A protein surface that sets aspartates beside aliphatic and aromatic side chains poses a chemical problem: a binder has to cover the greasy parts without cutting the charged ones off from water or a polar partner. The target here, a response regulatory domain-containing protein from Niabella, offered such a site to a nanobody. Every structure and binding verdict below was computed, not measured.

Target sequence: MKKDVLIIEDDNDTGYLVAYVLKGAHYEVRRGASASDLEFELSAKLPDVILLDIMLPDGNGIDLCRKIKKSKLTSHIPVIIMSAHQSGNLEAARADGFINKTFRIMEVIASVKRVC

Starting nanobody: QVQLVESGGGSVQAGGSLRLSCAASGTTDDILVLGWFRQAPGKEREGVAALRILSGRTYYADSVKGRFTVSLDNAKNTVYLQMNSLKPEDTALYYCAALVRFTSSLSDPSLYDYWGQGTQVTVSA

Modelled complex:
Amino acid sequence: MKKDVLIIEDDNDTGYLVAYVLKGAHYEVRRGASASDLEFELSAKLPDVILLDIMLPDGNGIDLCRKIKKSKLTSHIPVIIMSAHQSGNLEAARADGFINKTFRIMEVIASVKRVC
Amino acid sequence: QVQLVESGGGSVQAGGSLRLSCAASGTTDDILVLGWFRQAPGKEREGVAALRILSGRTYYADSVKGRFTVSLDNAKNTVYLQMNSLKPEDTALYYCAALVRFTSSLSDPSLYDYWGQGTQVTVSA
Repeated sequence: MKKDVLIIEDDNDTGYLVAYVLKGAHYEVRRGASASDLEFELSAKLPDVILLDIMLPDGNGIDLCRKIKKSKLTSHIPVIIMSAHQSGNLEAARADGFINKTFRIMEVIASVKRVC
Repeated sequence: QVQLVESGGGSVQAGGSLRLSCAASGTTDDILVLGWFRQAPGKEREGVAALRILSGRTYYADSVKGRFTVSLDNAKNTVYLQMNSLKPEDTALYYCAALVRFTSSLSDPSLYDYWGQGTQVTVSA
């Protein structure tokens, strides 16, 4: 039974590589590029893991993570934040993991495994 | 560890062509980007062209667009730079470089993990 990973990232090069790597590691992958896409994909099917970029065109991933963790419907879903910076805001958002956007392939796989 | 070896440099008259090769060896499965940089005397190293291995997306500096083409032979782990319509200002030491990490910038030399020794290209008027 494959785990379903939802990737929310507006940069196509980042999204392509992360999806490619996770598909190769035998995950099912859905991709969105915005806070609106996150809301749509969550309403369609709850994923097993969310990879969430901080900088989105219509929202902030830290705030979105906070919302996910406060909702009874979604609070169980692990959220991994993707960021270009090291950020202390991850604790306030209650994120389950972090990926620096300057990453090696194996860091993506390891981060998802750790929370699944 | 990745090792990069360039070849194909030389002298040519303006308007001519050269093809540079860069053979990668070692832990080449980790390579995400292969790129070309150049450095003219007294100038900083600048990005010329690069290729993302998995997607095939390419980058070219504005000064070489339409004249230079980067390509990859995956079976040989070799990246090529075809340089056409060469100009005297293309004269430089050309370096091959590799990234084993994802980065958004392909033109910033400070981000690249491995470098070749360089091959000289000289274009005479």

Numbering is sequential along each chain and follows no antibody scheme. The target's helices supplied Asp13, Thr14, Tyr16, Leu17, Tyr20 and Ile105 to the site, and its loops supplied Asp11 and the stretch from Lys101 to Arg104. The nanobody met them with Leu32 in CDR1, with Arg52, Leu54, Ser55 and Arg57 in CDR2, and with Phe102 in CDR3. A script chose the edits, and each mutant was built on and compared with the best design so far, the incumbent.

The first mutant carried Leu54→Val, and the verdict was a large predicted gain. Leucine had rested against the target's Tyr20 alone, whereas valine lay against Tyr16, Leu17 and Tyr20. The binder's Leu32 also picked up target Leu17. The shorter, branched side chain probably let the nanobody settle closer to this hydrophobic face of the helix. This mutant became the incumbent.

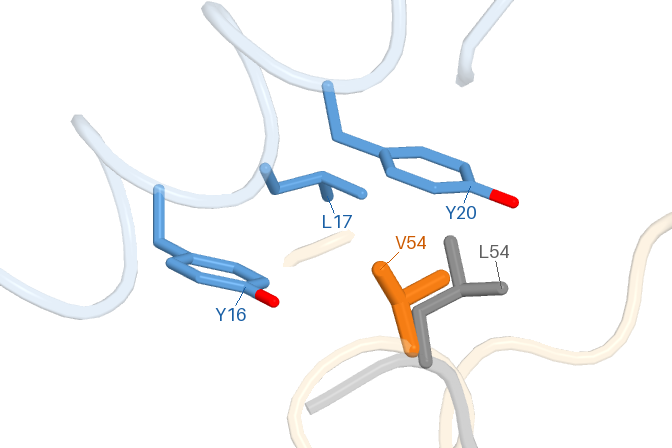
Leu54→Val beside target Tyr16, Leu17 and Tyr20, with the old side chain gray, the new one orange and the target's residues blue. Each close-up shows one of several predicted models, with close polar atoms joined by dashes; the text counts only contacts that most of the models share.

Arg57→Ser destabilized the modelled complex. Arginine had leaned on the target's Asp13 and formed a salt bridge with it, while serine hardly reached it. The likely cost was giving up a charge pair with nothing to replace it.

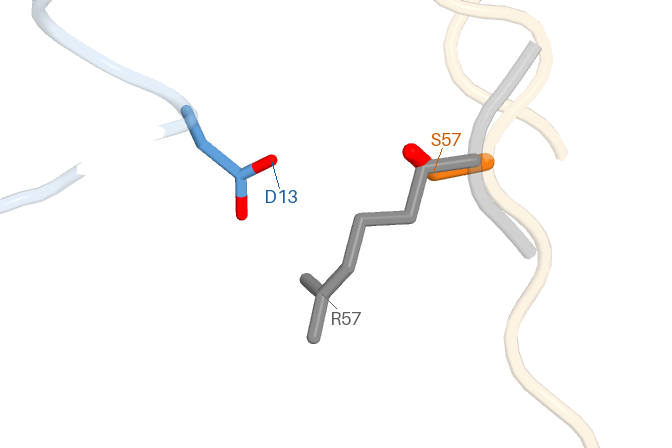
Arg57→Ser beside target Asp13.

What Ser55→His produced was much weaker predicted binding. Serine had touched the target's Tyr16, and histidine touched both Tyr16 and Asp13, so the contacts alone did not explain the loss. A rigid ring may have fitted awkwardly so near the helix.

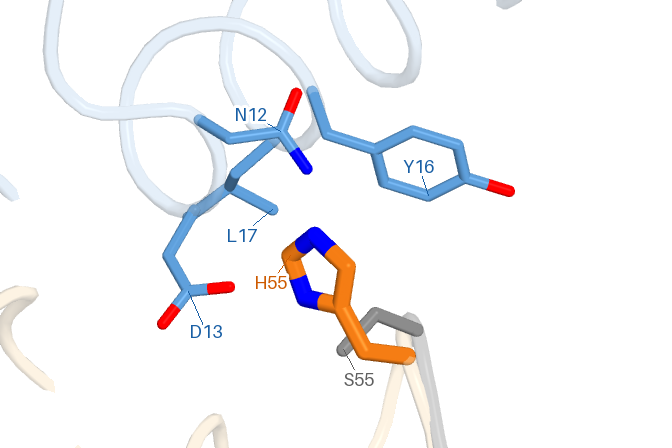
Ser55→His with target Asn12, Asp13, Tyr16 and Leu17.

The Arg57→Gln/Phe102→Tyr mutant's predicted grip was far looser than the incumbent's, and it could not be placed reliably on the target. The edits removed the charge that had paired with target Asp13 and added a hydroxyl to a ring nestled among target Asp13, Thr14, Leu17 and Phe103. This mutant alone could not separate the two effects.

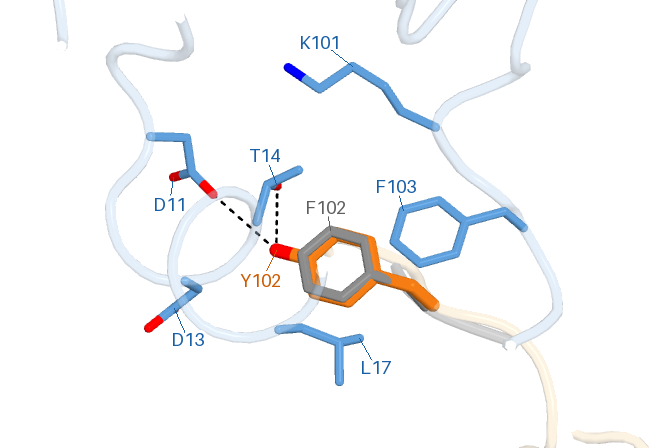
Phe102→Tyr with target Asp11, Asp13, Thr14, Leu17 and Phe103.

For Arg57→Ser/Arg101→Ser/Phe102→Ser, computed affinity was far lower, with no dependable structure of the complex. The arginines had engaged target Asp13 and Phe103 respectively, and the phenyl ring had spanned helix and loop. Three serines presumably left too little charge and nonpolar surface to stand in for them.

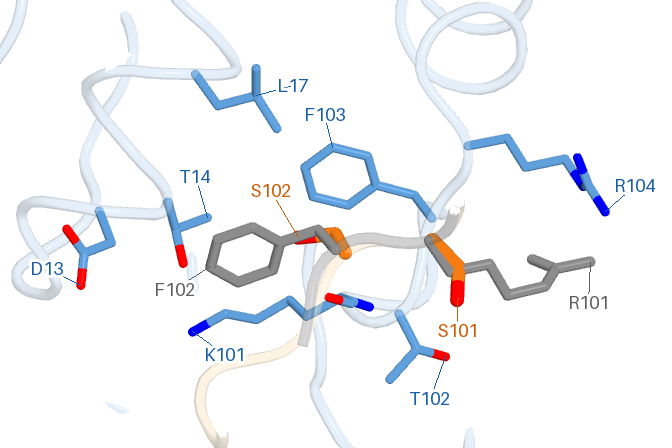
Arg101→Ser and Phe102→Ser laid onto the incumbent's pose, near target Asp13, Thr14, Leu17 and Phe103.

Phe102→Tyr was then tried alone, and the verdict was a large predicted loss. Tyrosine kept the ring's packing partners and the backbone hydrogen bond to target Phe103, and even added hydrogen bonds to target Asp11 and Thr14. The contacts thus gave no obvious reason. Perhaps stripping water from the hydroxyl and the carboxylate cost more than the new bonds repaid, a common hazard when polar groups are buried.

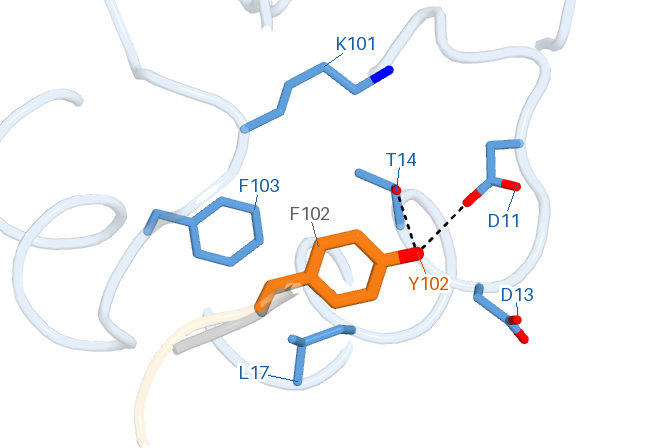
Phe102→Tyr among target Asp11, Thr14, Leu17 and Phe103.

Leu32→Tyr/Val54→Ile strongly destabilized the predicted complex and left its geometry uncertain. Leu32 had covered target Leu17 and Ile105, and Val54 had fitted against target Tyr16, Leu17 and Tyr20. Both replacements were larger, so crowding around Leu17 was a plausible cause.

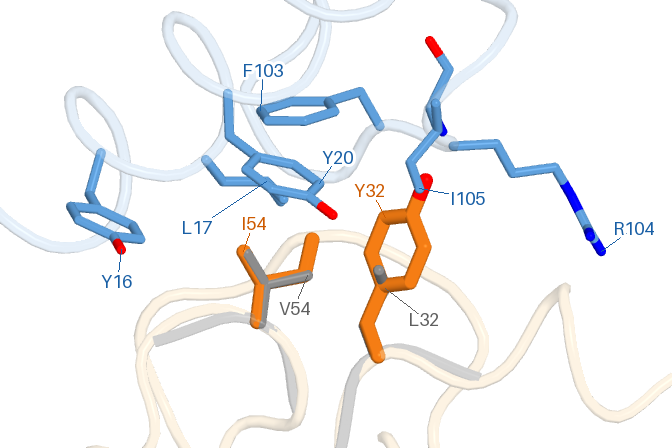
Leu32→Tyr/Val54→Ile laid onto the incumbent's pose, near target Tyr16, Leu17, Tyr20 and Ile105.

Arg57→Ser/Phe102→Tyr produced much weaker predicted binding, and no trustworthy pose emerged. The mutant gave up a salt bridge to target Asp13 while altering the ring packed beside that same residue. Each edit had already lost on its own, and neither rescued the other.

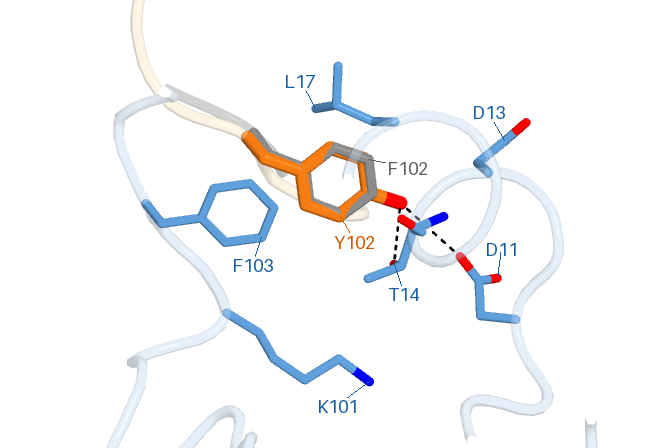
Phe102→Tyr near target Asp11, Asp13, Thr14 and Phe103.

With Leu32→Trp/Val54→Arg, the modelled grip was far looser, and the new contacts could not be established. Two aliphatic side chains that had shared target Leu17 became a bulky indole and a long cation. Either could have disturbed that nonpolar patch, through size or through buried charge.

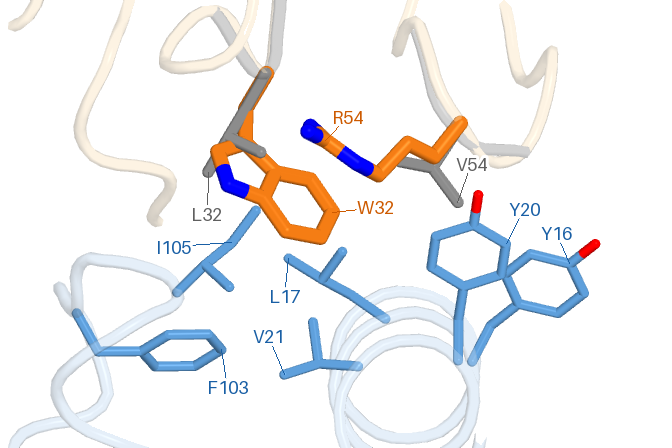
Leu32→Trp/Val54→Arg laid onto the incumbent's pose, near target Tyr16, Leu17, Tyr20 and Ile105.

The expected affinity of Leu32→Arg/Val100→Leu/Arg101→Gly was far lower than the incumbent's, and its placement was unresolved. Leu32 had lain on target Leu17 and Ile105, Val100 had grazed target Arg104, and Arg101 had rested on target Phe103. A charge facing hydrophobic residues may have hurt, as may a glycine loosening CDR3.

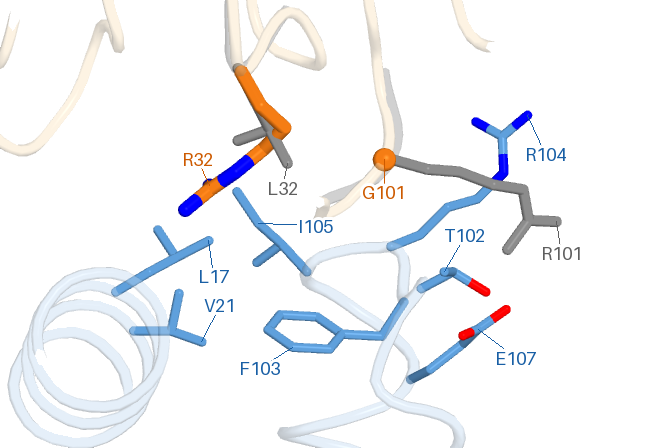
Leu32→Arg and Arg101→Gly laid onto the incumbent's pose, near target Leu17, Phe103, Arg104 and Ile105.

Next came Arg57→Ala/Phe102→Arg, judged a large predicted loss with no reliable pose. Alanine could not pair with target Asp13, and the arginine now stood where a phenyl ring had met target Leu17 and Phe103. Those nonpolar neighbors were probably poor company for a guanidinium group.

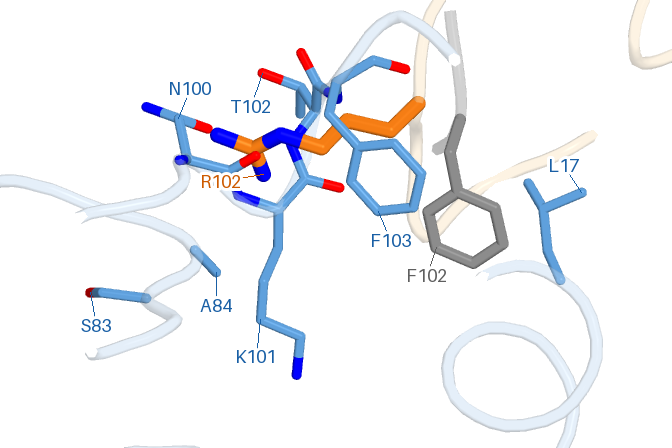
Phe102→Arg laid onto the incumbent's pose, near target Leu17, Lys101, Thr102 and Phe103.

Val54→Ser/Arg57→His greatly destabilized the computed complex, which had no well-defined arrangement. Serine offered less nonpolar surface to target Tyr16, Leu17 and Tyr20, and histidine, shorter than arginine and mostly neutral, was an unlikely salt-bridge partner for target Asp13. CDR2 may have lost both kinds of hold at once.

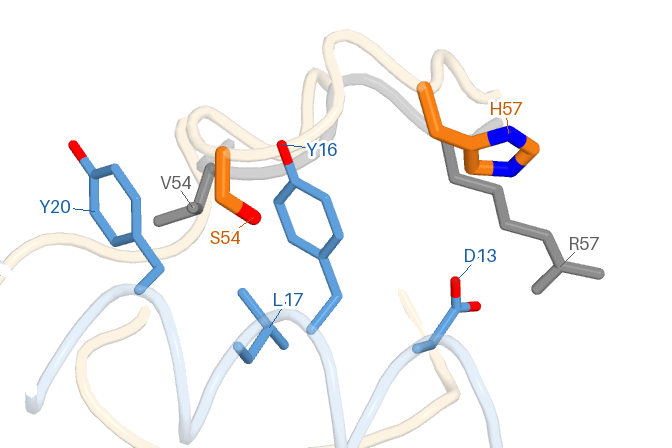
Val54→Ser/Arg57→His with target Asp13, Tyr16, Leu17 and Tyr20.

What Val100→Ile/Phe102→Ser produced was weaker predicted binding. Isoleucine pressed on target Arg104, which valine had only brushed, and the binder's Arg101 gained target Thr102. Ser102 kept its packing and backbone bond with target Phe103 and added hydrogen bonds to the backbone of target Lys101 and Phe103, but lost Asp13, Thr14 and Leu17. A better hold on the loop apparently did not repay letting go of the helix.

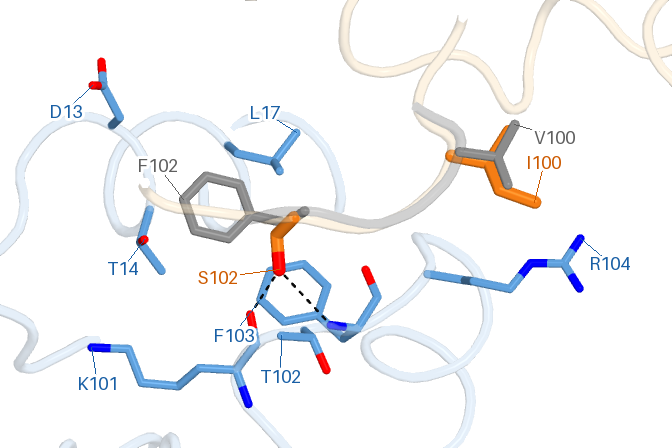
Val100→Ile/Phe102→Ser with target Thr14, Leu17, Lys101, Phe103 and Arg104.

The Phe102→Val mutant's computed grip was looser than the incumbent's. Valine retained the backbone bond and the packing against target Thr14, Leu17 and Phe103, but traded Asp13 for Ile105. The binder's Leu32 lost that isoleucine, while its Thr103 settled on target Thr102. Hydrophobicity alone seemed insufficient without the ring's reach and shape.

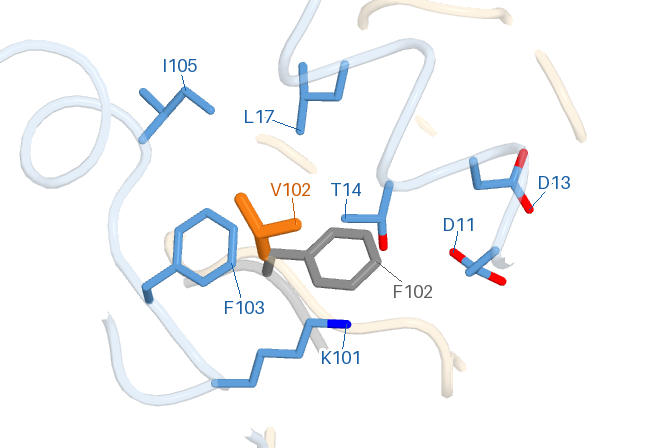
Phe102→Val with target Asp13, Thr14, Leu17, Phe103 and Ile105.

Val54→Leu/Arg57→Lys/Arg101→Lys had far lower predicted affinity and no credible pose. Each edit looked conservative, but the first reversed the earlier gain at target Tyr16, Leu17 and Tyr20, which could account for much of the drop. The effects of the lysines, replacing partners of target Asp13 and Phe103, could not be isolated.

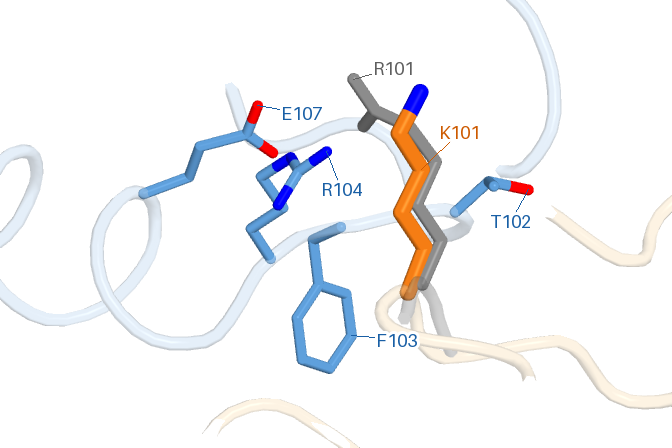
Arg101→Lys near target Thr102, Phe103, Arg104 and Glu107.

On Ser55→Gln/Arg101→Lys, the verdict was a predicted gain. Glutamine kept serine's contact with target Tyr16, lay against Asp13 and hydrogen-bonded to that residue's backbone. Lysine rested on target Thr102, where arginine had used Phe103. A flexible amide may have fitted where histidine's ring had not, though neither edit could claim the credit alone. Both joined Val54 in the new incumbent.

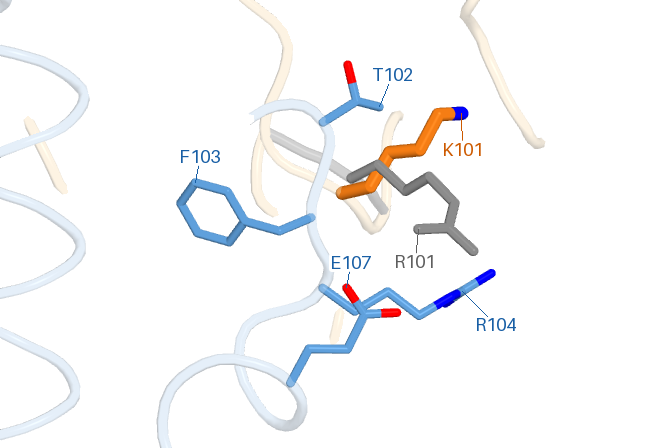
Arg101→Lys beside target Thr102, Phe103, Arg104 and Glu107.

Arg52→Asn severely destabilized the modelled complex, leaving the nanobody without a clear position. Arginine had packed against target Asp13 and formed a salt bridge with it, and asparagine lacked both the length and the charge. Arg57 was still present, which suggested that it could not cover for Arg52.

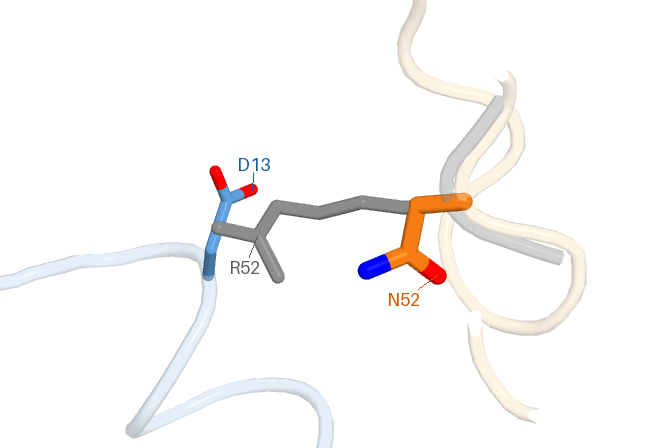
Arg52→Asn laid onto the incumbent's pose, beside target Asp13.

Arg57→Ser/Thr103→Val/Tyr112→Trp produced tighter predicted binding, and all three edits were kept. This time Ser57 replaced the salt bridge with a hydrogen bond to target Asp13. In CDR3, Val103 only skimmed target Thr102, as threonine had, and neither residue at 112 touched the target consistently. The contacts did not fully explain the gain. Since Arg57→Ser had lost earlier, its effect may have depended on the nearby Gln55, or been outweighed by the other two edits.

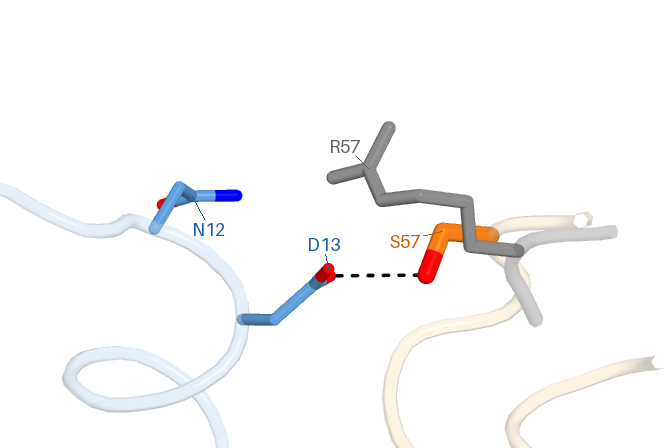
Arg57→Ser with target Asn12 and Asp13.

That mutant was the best design overall. It carried Leu54→Val/Ser55→Gln/Arg57→Ser/Arg101→Lys/Thr103→Val/Tyr112→Trp, had a confidently modelled interface, and was predicted to bind far better than the start.

Final nanobody: QVQLVESGGGSVQAGGSLRLSCAASGTTDDILVLGWFRQAPGKEREGVAALRIVQGSTYYADSVKGRFTVSLDNAKNTVYLQMNSLKPEDTALYYCAALVKFVSSLSDPSLWDYWGQGTQVTVSA

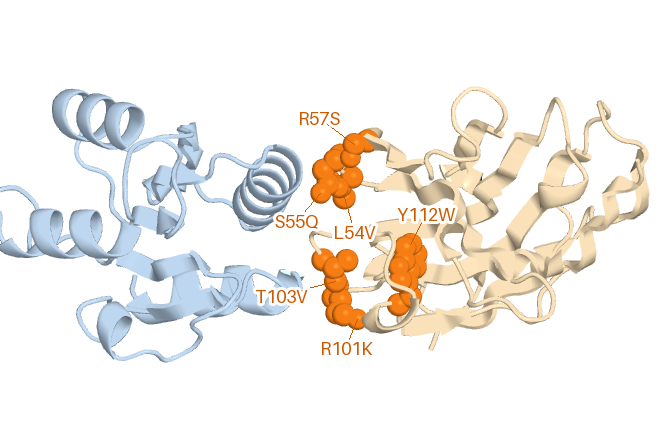
The final complex, with the target pale blue, the binder pale orange and the side chains that differ from the start as orange spheres.

The predictions favored a binder that covered the patch around the target's Leu17 with closely fitting nonpolar side chains and gave its Asp13 polar partners. The nonpolar work fell to a compact valine at binder position 54, a leucine at 32, and a phenylalanine at 102 that joined helix to loop and paired its backbone with target Phe103. The polar work fell to Arg52's salt bridge, supported by hydrogen bonds from Gln55 and Ser57, although serine prevailed at 57 only in the company of other edits. Position 101 accepted arginine or lysine against the target's loop.

The predictions disfavored replacing Arg52 with a short neutral residue, putting histidine at 55, and making 102 smaller or more polar, even when that added hydrogen bonds. They also disfavored extra bulk, charge or polarity at 32 and 54, though most of that evidence came from mutants with several edits.